# Substitutions in an antibody Fv against a PIN domain protein

The target is a PIN domain-containing protein from the TACK group, possibly a single domain of it: MTEKLVLDAGVLFLHFADHDGVRSYFDRIISGRCQGLISVFNLAEFYYKACQKLGRQTADIWYFQLRNTELEVVNKEELIRAAALEKCRHPDTLSLADCFALALAKAERALLVTTDGELAKVRDVKTRHVKV

The starting Fv, numbered sequentially along each chain, is: VH: QVQLQQPGAELVMPGASVKLSCKASGYIFTSRKMHWVKQRPGEGLEWIGEISPRKGETNDNQKFKGKATLTVDKSSSTAYMQLSSLTSEDSAVYYCARLELSGHIVVGLDYWGQGTSVTVSS VL: DIQMTQSPSSLSASLGGKVTITCKASQDVLSILAWYQHKPGKGPRLLIHYANRLQPGIPSRFSGSGSGRDYSFSISNLEPVDIATYYCLQIIYGGTFGAGTKLELK

Folding the sequences together gives this model.
Amino acid sequence: MTEKLVLDAGVLFLHFADHDGVRSYFDRIISGRCQGLISVFNLAEFYYKACQKLGRQTADIWYFQLRNTELEVVNKEELIRAAALEKCRHPDTLSLADCFALALAKAERALLVTTDGELAKVRDVKTRHVKV
Amino acid sequence: QVQLQQPGAELVMPGASVKLSCKASGYIFTSRKMHWVKQRPGEGLEWIGEISPRKGETNDNQKFKGKATLTVDKSSSTAYMQLSSLTSEDSAVYYCARLELSGHIVVGLDYWGQGTSVTVSS
Amino acid sequence: DIQMTQSPSSLSASLGGKVTITCKASQDVLSILAWYQHKPGKGPRLLIHYANRLQPGIPSRFSGSGSGRDYSFSISNLEPVDIATYYCLQIIYGGTFGAGTKLELK
């Protein structure tokens, strides 16, 4: 009934950059019209890269802001094997974090929203590639 | 028009429990966190905790651990706070308040209920 | 656990005057600091968020400033409707209100 969206770290960066390609997805998540999902590993990647590129204070503020939306952070043990098997299938093209996003989208039968071109080429789930 | 409706008063016995309600309308209930705040007579505002209505996840003030339990009922758009093992120190006005967002920016507690006055009587 | 030290606890001021209230946090709250007005029998009213951003509909005679651990809130051109208790709140690390400042008119 409610559409489910799985996001990766790149999509979060576009959100904080006010990128047109993700605005409608975040408006729907923030208003509660869609269910937004992210693996804990993709959220960790986002925090790490924000901290590395923009500093600890910006990363803390952005993390606080995300955690005050209804974006759902998923940390499920059953995704460990599922994501690892996706990595086995895509050893040279997908990062482990991409594989968690893919495994989560499969488990939830969700639309995978990604900025990663290699992840967007995987046809296991419905995918929206947001080009940078 | 966002509204948070709370009952005006509750009279309860020491040692009992009470479940306070906060019925939300005018927005999508699962889109904003709900906060709870206590004010004893003649005292200031005290933060009790917050709840994410979609998942039921809470972040509670350690002072109220074991005293206050926050829950939601998504189907009725109602947040609840249960106070247990009531004593005279629990006599207070209890507010629910919505956390507002503007885009990705956390604004603050923009809408408040009118408060429920809890009196713990002997 | 963050403490918010709000000063003063009470103020008495004249109509048309100016008052300033301060809050000091026990650690940096990254300007995620709001100011509330509370009148008896009503729920609190959000005036200012993010240290210095006025809420829609709040008169410009209300202002906020500060960063890090040190924040200030001012009301200029005081009116009778400003009689209330005022609170700061940080919410980045759980939630902590200041103790409040009662404003009275002379």

All structures and binding effects here are computed rather than measured, so they may be mistaken.

## Round 1: heavy T30K and light I32L

What do heavy T30K and light I32L do to the starting design?

Predicted affinity decreases, and the starting design remains the incumbent. Heavy T30 only grazes target E70, and lysine does little more, brushing G32 as well. Light position 32 rests against target F64 as either isoleucine or leucine. The contacts do not explain the loss.

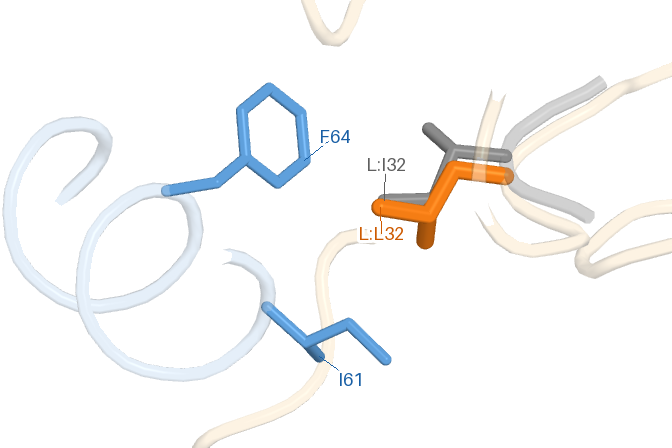
Light I32L near target I61 and F64, with the old side chain gray, the new one orange and target residues blue. These views use one predicted model apiece and draw its polar contacts as dashes; the text counts only contacts that most of the models share.

## Round 2: heavy P53I and heavy L101F

How does the design fare with heavy P53I in CDR-H2 and heavy L101F in CDR-H3?

It scores above the incumbent, and both substitutions are carried forward. Heavy P53 hardly meets target E70, whereas I53 makes a backbone hydrogen bond to it, plausibly because isoleucine has the amide hydrogen that proline lacks. Heavy F101 keeps leucine's contacts with target N68 and T69, though not with I30 in this model.

Heavy I28 and R54 now reach target R33 and Q35, respectively. Heavy R32 loses its bond to the target I30 backbone, and heavy V106 and light I32 leave target F64. Neither substitution can be credited alone.

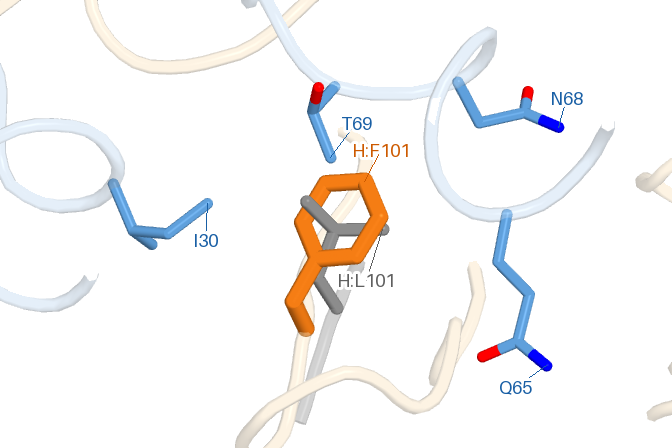
Heavy L101F among target I30, Q65, N68 and T69.

## Round 3: heavy S52D and light I92V

What follows from pairing heavy S52D with light I92V?

The predicted effect is negative, so the pair is dropped. Heavy S52 hydrogen-bonds to target E70, while aspartate puts a negative charge beside that glutamate. Light V92 keeps isoleucine's contact with target F64. Repulsion is a likely cause, apparently outweighing gains such as backbone hydrogen bonds from heavy K33 to target E70 and light I91 to target N68.

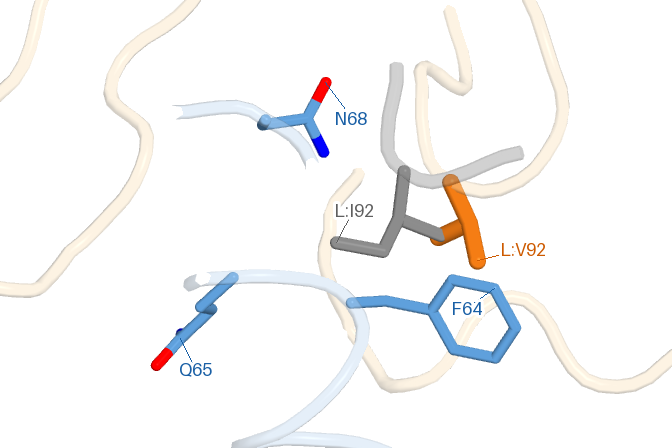
Light I92V beside target F64, Q65 and N68.

## Round 4: heavy G103A and light Y93F

Does it matter if heavy G103A adds a methyl group and light Y93F removes a hydroxyl?

The variant is expected to be a weaker binder, and the incumbent stays. Heavy G103 skims target H15, and alanine skims both H15 and I30. Either ring at light 93 lies against target F64. Heavy R32 even regains its bond to the target I30 backbone, so the contacts offer no clear reason.

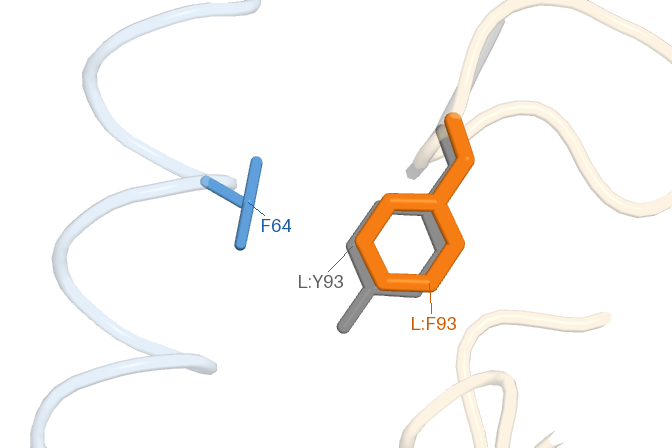
Light Y93F next to target F64.

## Round 5: light L30Y and light I92F

What happens when light L30Y and light I92F bring rings into CDR-L1 and CDR-L3?

Predicted affinity increases, making this the new incumbent. Light L30 contacts target D60 and I61, while tyrosine contacts Q57 and I61. Light I92 reaches only target F64, but phenylalanine spans D60, I61 and F64. Heavy V106, light I32 and light I91 also settle against target F64, although heavy R54 leaves target Q35. Together, the rings probably cover the hydrophobic face of this target helix more fully.

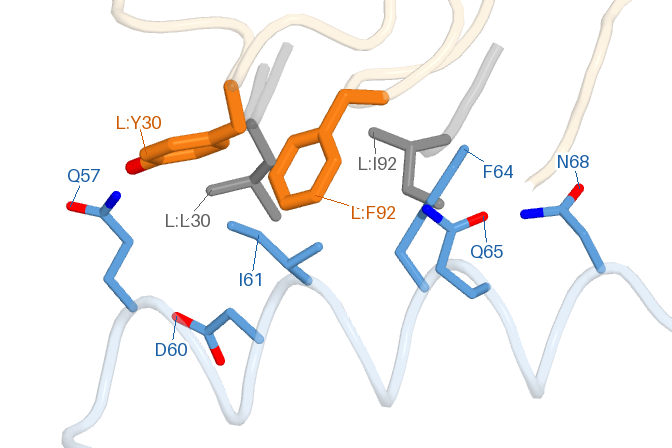
Light I92F and L30Y along target Q57, D60, I61 and F64.

## Round 6: heavy F101M and light I91K

How do heavy F101M and light I91K compare with the incumbent?

The pair scores below it and is discarded. Heavy M101 meets target I30, N68 and T69, just as phenylalanine does in the incumbent. Light K91, however, largely gives up isoleucine's contact with target F64. A charge beside this hydrophobic patch may be costly, as may losing the heavy-chain ring. New contacts from heavy K55 to target E72 and the V73 backbone do not compensate.

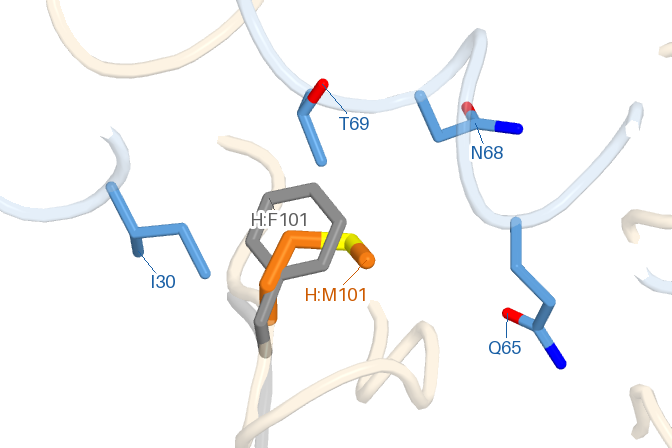
Heavy F101M with target I30, Q65, N68 and T69.

## Round 7: heavy I53P and heavy V106L

What if heavy I53P restores proline while heavy V106L lengthens a CDR-H3 side chain?

Predicted affinity decreases sharply, and neither is kept. Proline loses the backbone hydrogen bond to target E70, though heavy R54 makes one instead. Heavy V106 fits against target F64, Q65 and N68, with a backbone hydrogen bond to Q65, and leucine retains only the N68 contact. Light I32 and I91 also lose target F64, and light F92 loses target D60. The longer side chain may be disturbing the fit along the helix.

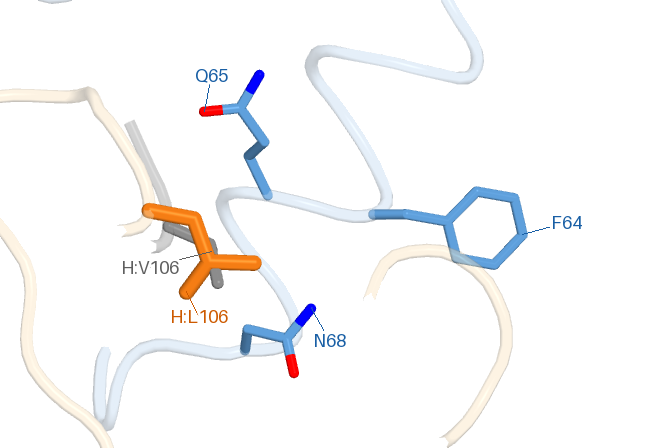
Heavy V106L facing target F64, Q65 and N68.

## Round 8: heavy K33Y and heavy L99Y

How does the interface respond to heavy K33Y and heavy L99Y?

This variant is expected to be a far weaker binder and is set aside. In the incumbent, heavy K33 hydrogen-bonds to the target R67 backbone, and both it and heavy L99 lean on target N68. The variant cannot be placed reliably on the target, so its contacts are unknown. Two bulky rings may overcrowd the space around N68.

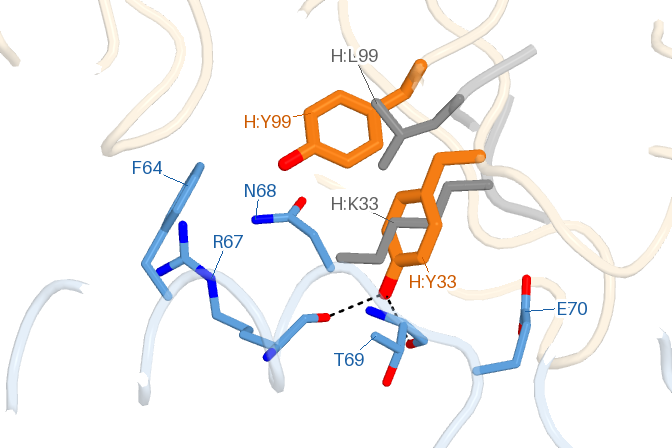
Heavy K33Y and L99Y with target F64, R67, N68, T69 and E70.

## Round 9: heavy K33R and heavy K55T

What comes of replacing two lysines through heavy K33R and heavy K55T?

The predicted effect is about neutral, and the incumbent holds. Heavy R33 stays against target N68 but lacks lysine's bond to the R67 backbone. Heavy T55 removes a positive charge from near target R67 and makes no lasting contact. A lost bond and relieved repulsion could cancel, or both could matter little.

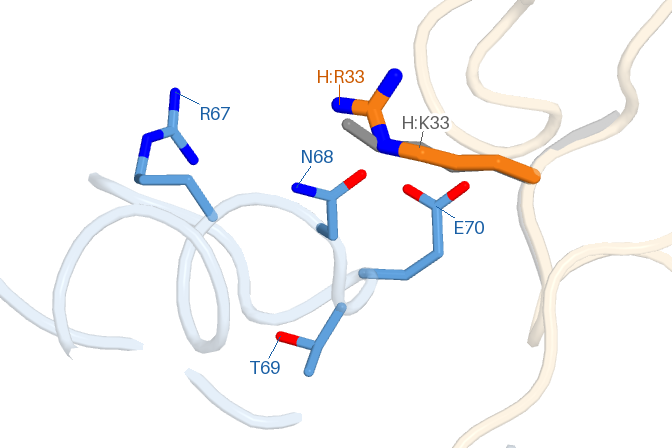
Heavy K33R near target R67, N68, T69 and E70.

## Round 10: heavy F101I and light F92I

Where do heavy F101I and light F92I leave the design?

It scores far below the incumbent, so both phenylalanines stay. Heavy I101 still meets target I30, N68 and T69. Light I92 keeps target F64 but no longer reaches D60 or I61, and heavy V106 and light I91 lose F64. Reduced coverage of the helix is a plausible cause, although a poorer fit at heavy 101 could contribute even with the same neighbors.

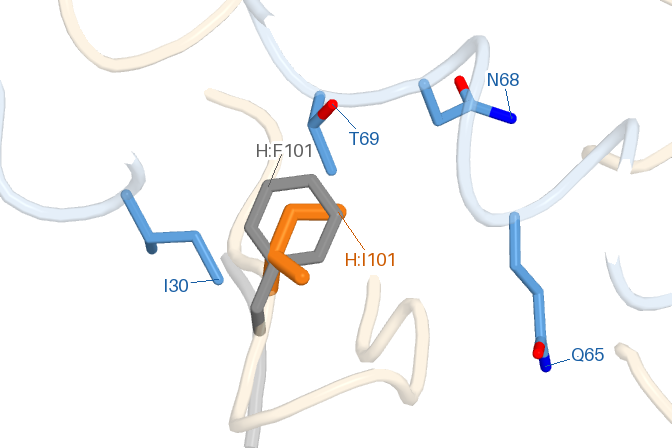
Heavy F101I amid target I30, Q65, N68 and T69.

## Round 11: heavy R32Y and heavy K55R

What is the effect of heavy R32Y together with heavy K55R?

The predicted effect is strongly negative, and the incumbent remains. Heavy R32 hydrogen-bonds to the target I30 backbone, while tyrosine merely brushes I30 and E70. Heavy R55 gains a salt bridge to target E70 but, like lysine, sits near the positive target R67. Hydrogen bonds also appear from heavy S31 to the target G32 backbone and from heavy K33 to target N68. A loss despite these gains suggests that a long, positive donor suits heavy 32, near the end of a target helix.

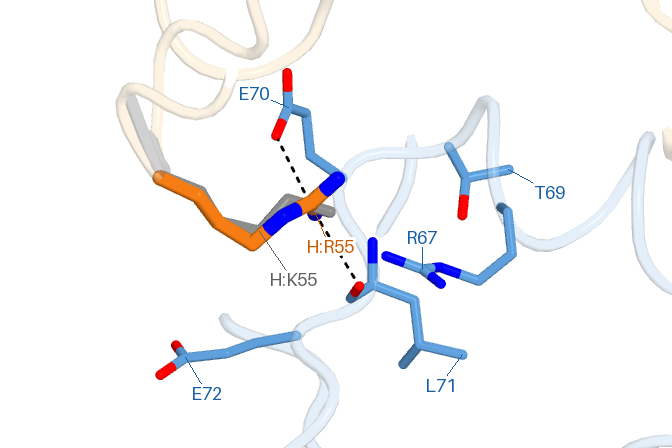
Heavy K55R beside target R67, E70 and E72.

## Round 12: heavy K33Q and heavy E57Y

What results when heavy K33Q and heavy E57Y each remove a charge?

Predicted affinity decreases, and both are dropped. Heavy Q33 still rests on target N68 and hydrogen-bonds to it, in place of lysine's bond to the R67 backbone. Heavy E57 lies at the fringe of target R67, and tyrosine finds no stable partner. Heavy R54 and K55 gain hydrogen bonds nearby, so the cost may lie in lost charge attraction, which the contacts cannot confirm.

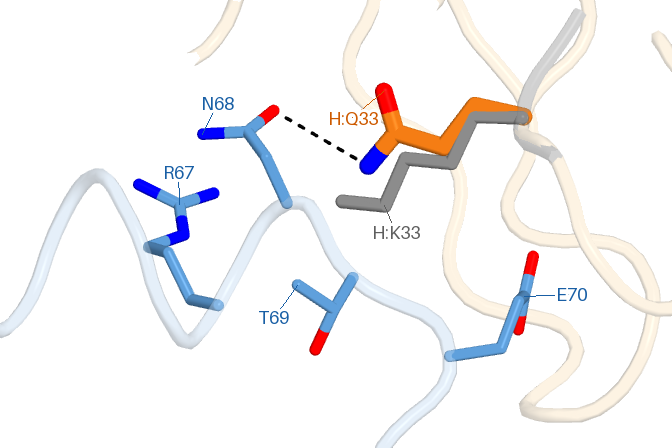
Heavy K33Q alongside target R67, N68, T69 and E70.

## Round 13: heavy K33R and heavy I53P

How do heavy K33R and heavy I53P behave in combination?

The variant scores about level with the incumbent and is not adopted. Heavy R33 keeps target N68 and trades the bond to the R67 backbone for a salt bridge with E70. Proline again loses its backbone bond to target E70, and heavy R54 again supplies one. Its tolerance here points toward heavy V106L as the larger problem in round 7, unless the salt bridge is masking a cost.

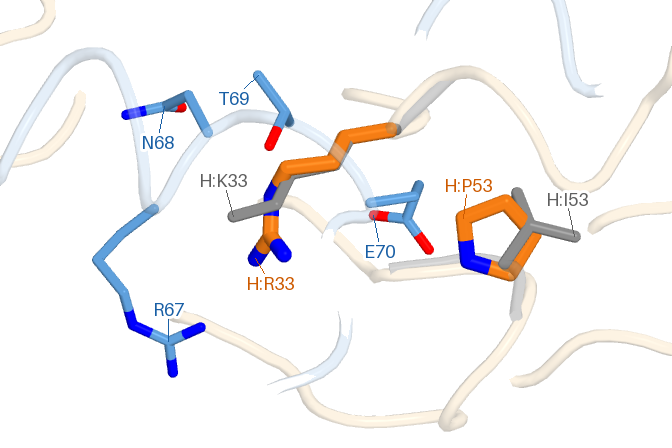
Heavy K33R and I53P near target R67, N68, T69 and E70.

## Round 14: heavy I28Y and heavy K55Y

What do the tyrosines of heavy I28Y and heavy K55Y bring?

The result is expected to be a weaker binder, so the incumbent stands. Heavy Y28 adds target S31 to isoleucine's contacts with G32 and R33. Heavy Y55 removes the like charge near target R67, lies against target E72 and hydrogen-bonds to its backbone. These apparently favorable contacts leave the decline unexplained.

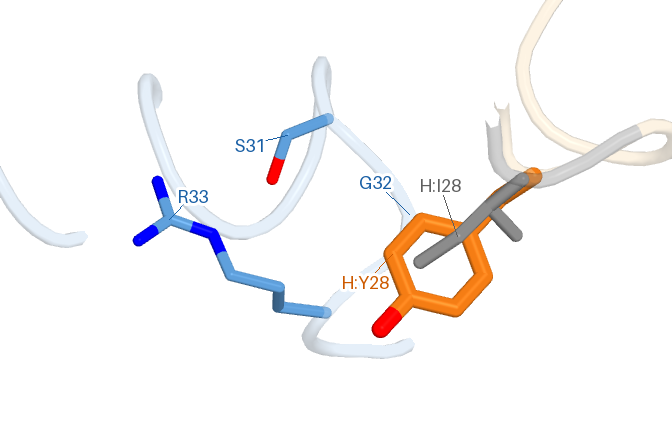
Heavy I28Y by target S31, G32 and R33.

## Round 15: heavy H104R and light I91L

Which way, if any, do heavy H104R and light I91L move the prediction?

Predicted affinity is essentially unchanged, and the incumbent is retained. Heavy H104 lies against target H15 and F16 and hydrogen-bonds to D18. Arginine keeps those neighbors and forms a salt bridge with D18. Light L91 largely withdraws from target F64, while heavy R54 and K55 pick up target Q35 and E72. Gains and losses may balance.

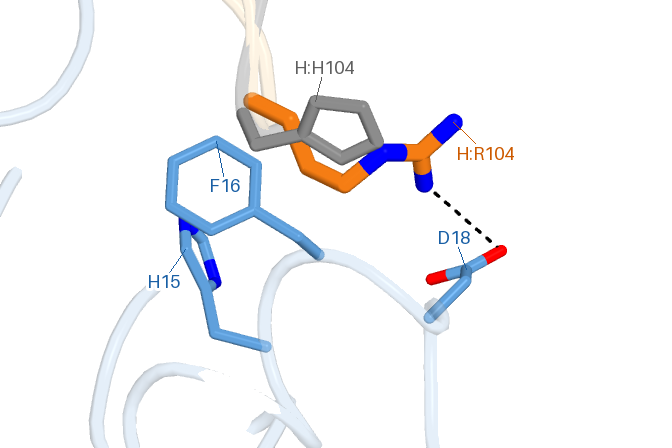
Heavy H104R with target H15, F16 and D18.

## Round 16: heavy R32K and heavy K33R

What happens when heavy R32K and heavy K33R swap neighboring basic residues?

The swap scores about the same as the incumbent and is not carried forward. Heavy K32 preserves the hydrogen bond to the target I30 backbone, consistent with either positive donor serving there. Heavy R33 stays on target N68 without bonding to the R67 backbone, and heavy V106 loses N68, at no evident net cost.

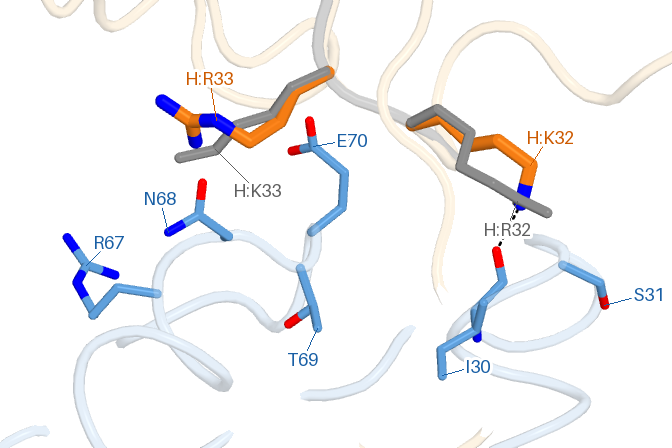
Heavy K33R and R32K near target I30, S31, R67, N68 and E70.

## Round 17: heavy S31G and light I32F

How does the design respond when heavy S31G removes a side chain and light I32F enlarges one?

The predicted effect is positive, and both substitutions join the incumbent. Light I32 contacts only target F64, whereas phenylalanine extends across I61, F64 and Q65. Heavy S31 rests on target S31, while glycine only skims target I29 through G32 and E70.

Heavy R54 gains target Q35, and heavy K55 exchanges its closeness to target R67 for contact with E72. Light I91 loses target F64, and light F92 loses target D60. Broader helix coverage and a subtle shift of the heavy loops could each contribute.

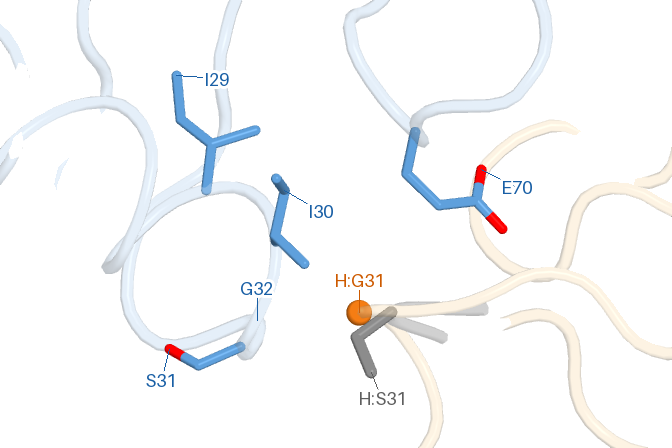
Heavy S31G beside target I29, I30, S31, G32 and E70.

## The resulting design

The best design comes from round 17 and carries heavy S31G, P53I and L101F with light L30Y, I32F and I92F. It is expected to be a far stronger binder than the start, and its interface is modelled with confidence.

Its sequence is: VH: QVQLQQPGAELVMPGASVKLSCKASGYIFTGRKMHWVKQRPGEGLEWIGEISIRKGETNDNQKFKGKATLTVDKSSSTAYMQLSSLTSEDSAVYYCARLEFSGHIVVGLDYWGQGTSVTVSS VL: DIQMTQSPSSLSASLGGKVTITCKASQDVYSFLAWYQHKPGKGPRLLIHYANRLQPGIPSRFSGSGSGRDYSFSISNLEPVDIATYYCLQIFYGGTFGAGTKLELK

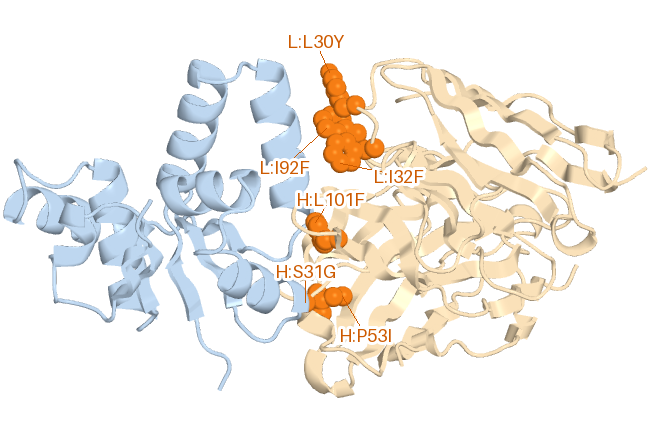
The whole complex, with the target pale blue, the binder pale orange and side chains that differ from the start as orange spheres.

## What this target wants from a binder

The predictions favor aromatic side chains at light 30, 32 and 92, covering target Q57, I61, F64 and Q65. Beside them, they favor compact valine at heavy 106, leucine at heavy 99 against target N68, and phenylalanine at heavy 101 against target I30, N68 and T69. Because substitutions come in pairs, these individual preferences are inferences.

Among polar contacts, the predictions favor arginine or lysine at heavy 32 for the target I30 backbone, and at heavy 33 beside target N68. Target E70 appears best served by serine at heavy 52 and a backbone hydrogen bond from heavy 53 or 54. Histidine or arginine at heavy 104 suits target H15, F16 and D18.

The predictions argue against an acid beside target E70, a charge beside target F64, extra bulk at heavy 106, and tyrosine at heavy 32 or at heavy 33 and 99 together. They also disfavor trading away the rings at heavy 101 and light 92. Rings are not favored everywhere, however: tyrosines at heavy 28 and 55 add contacts, yet together they lower predicted affinity.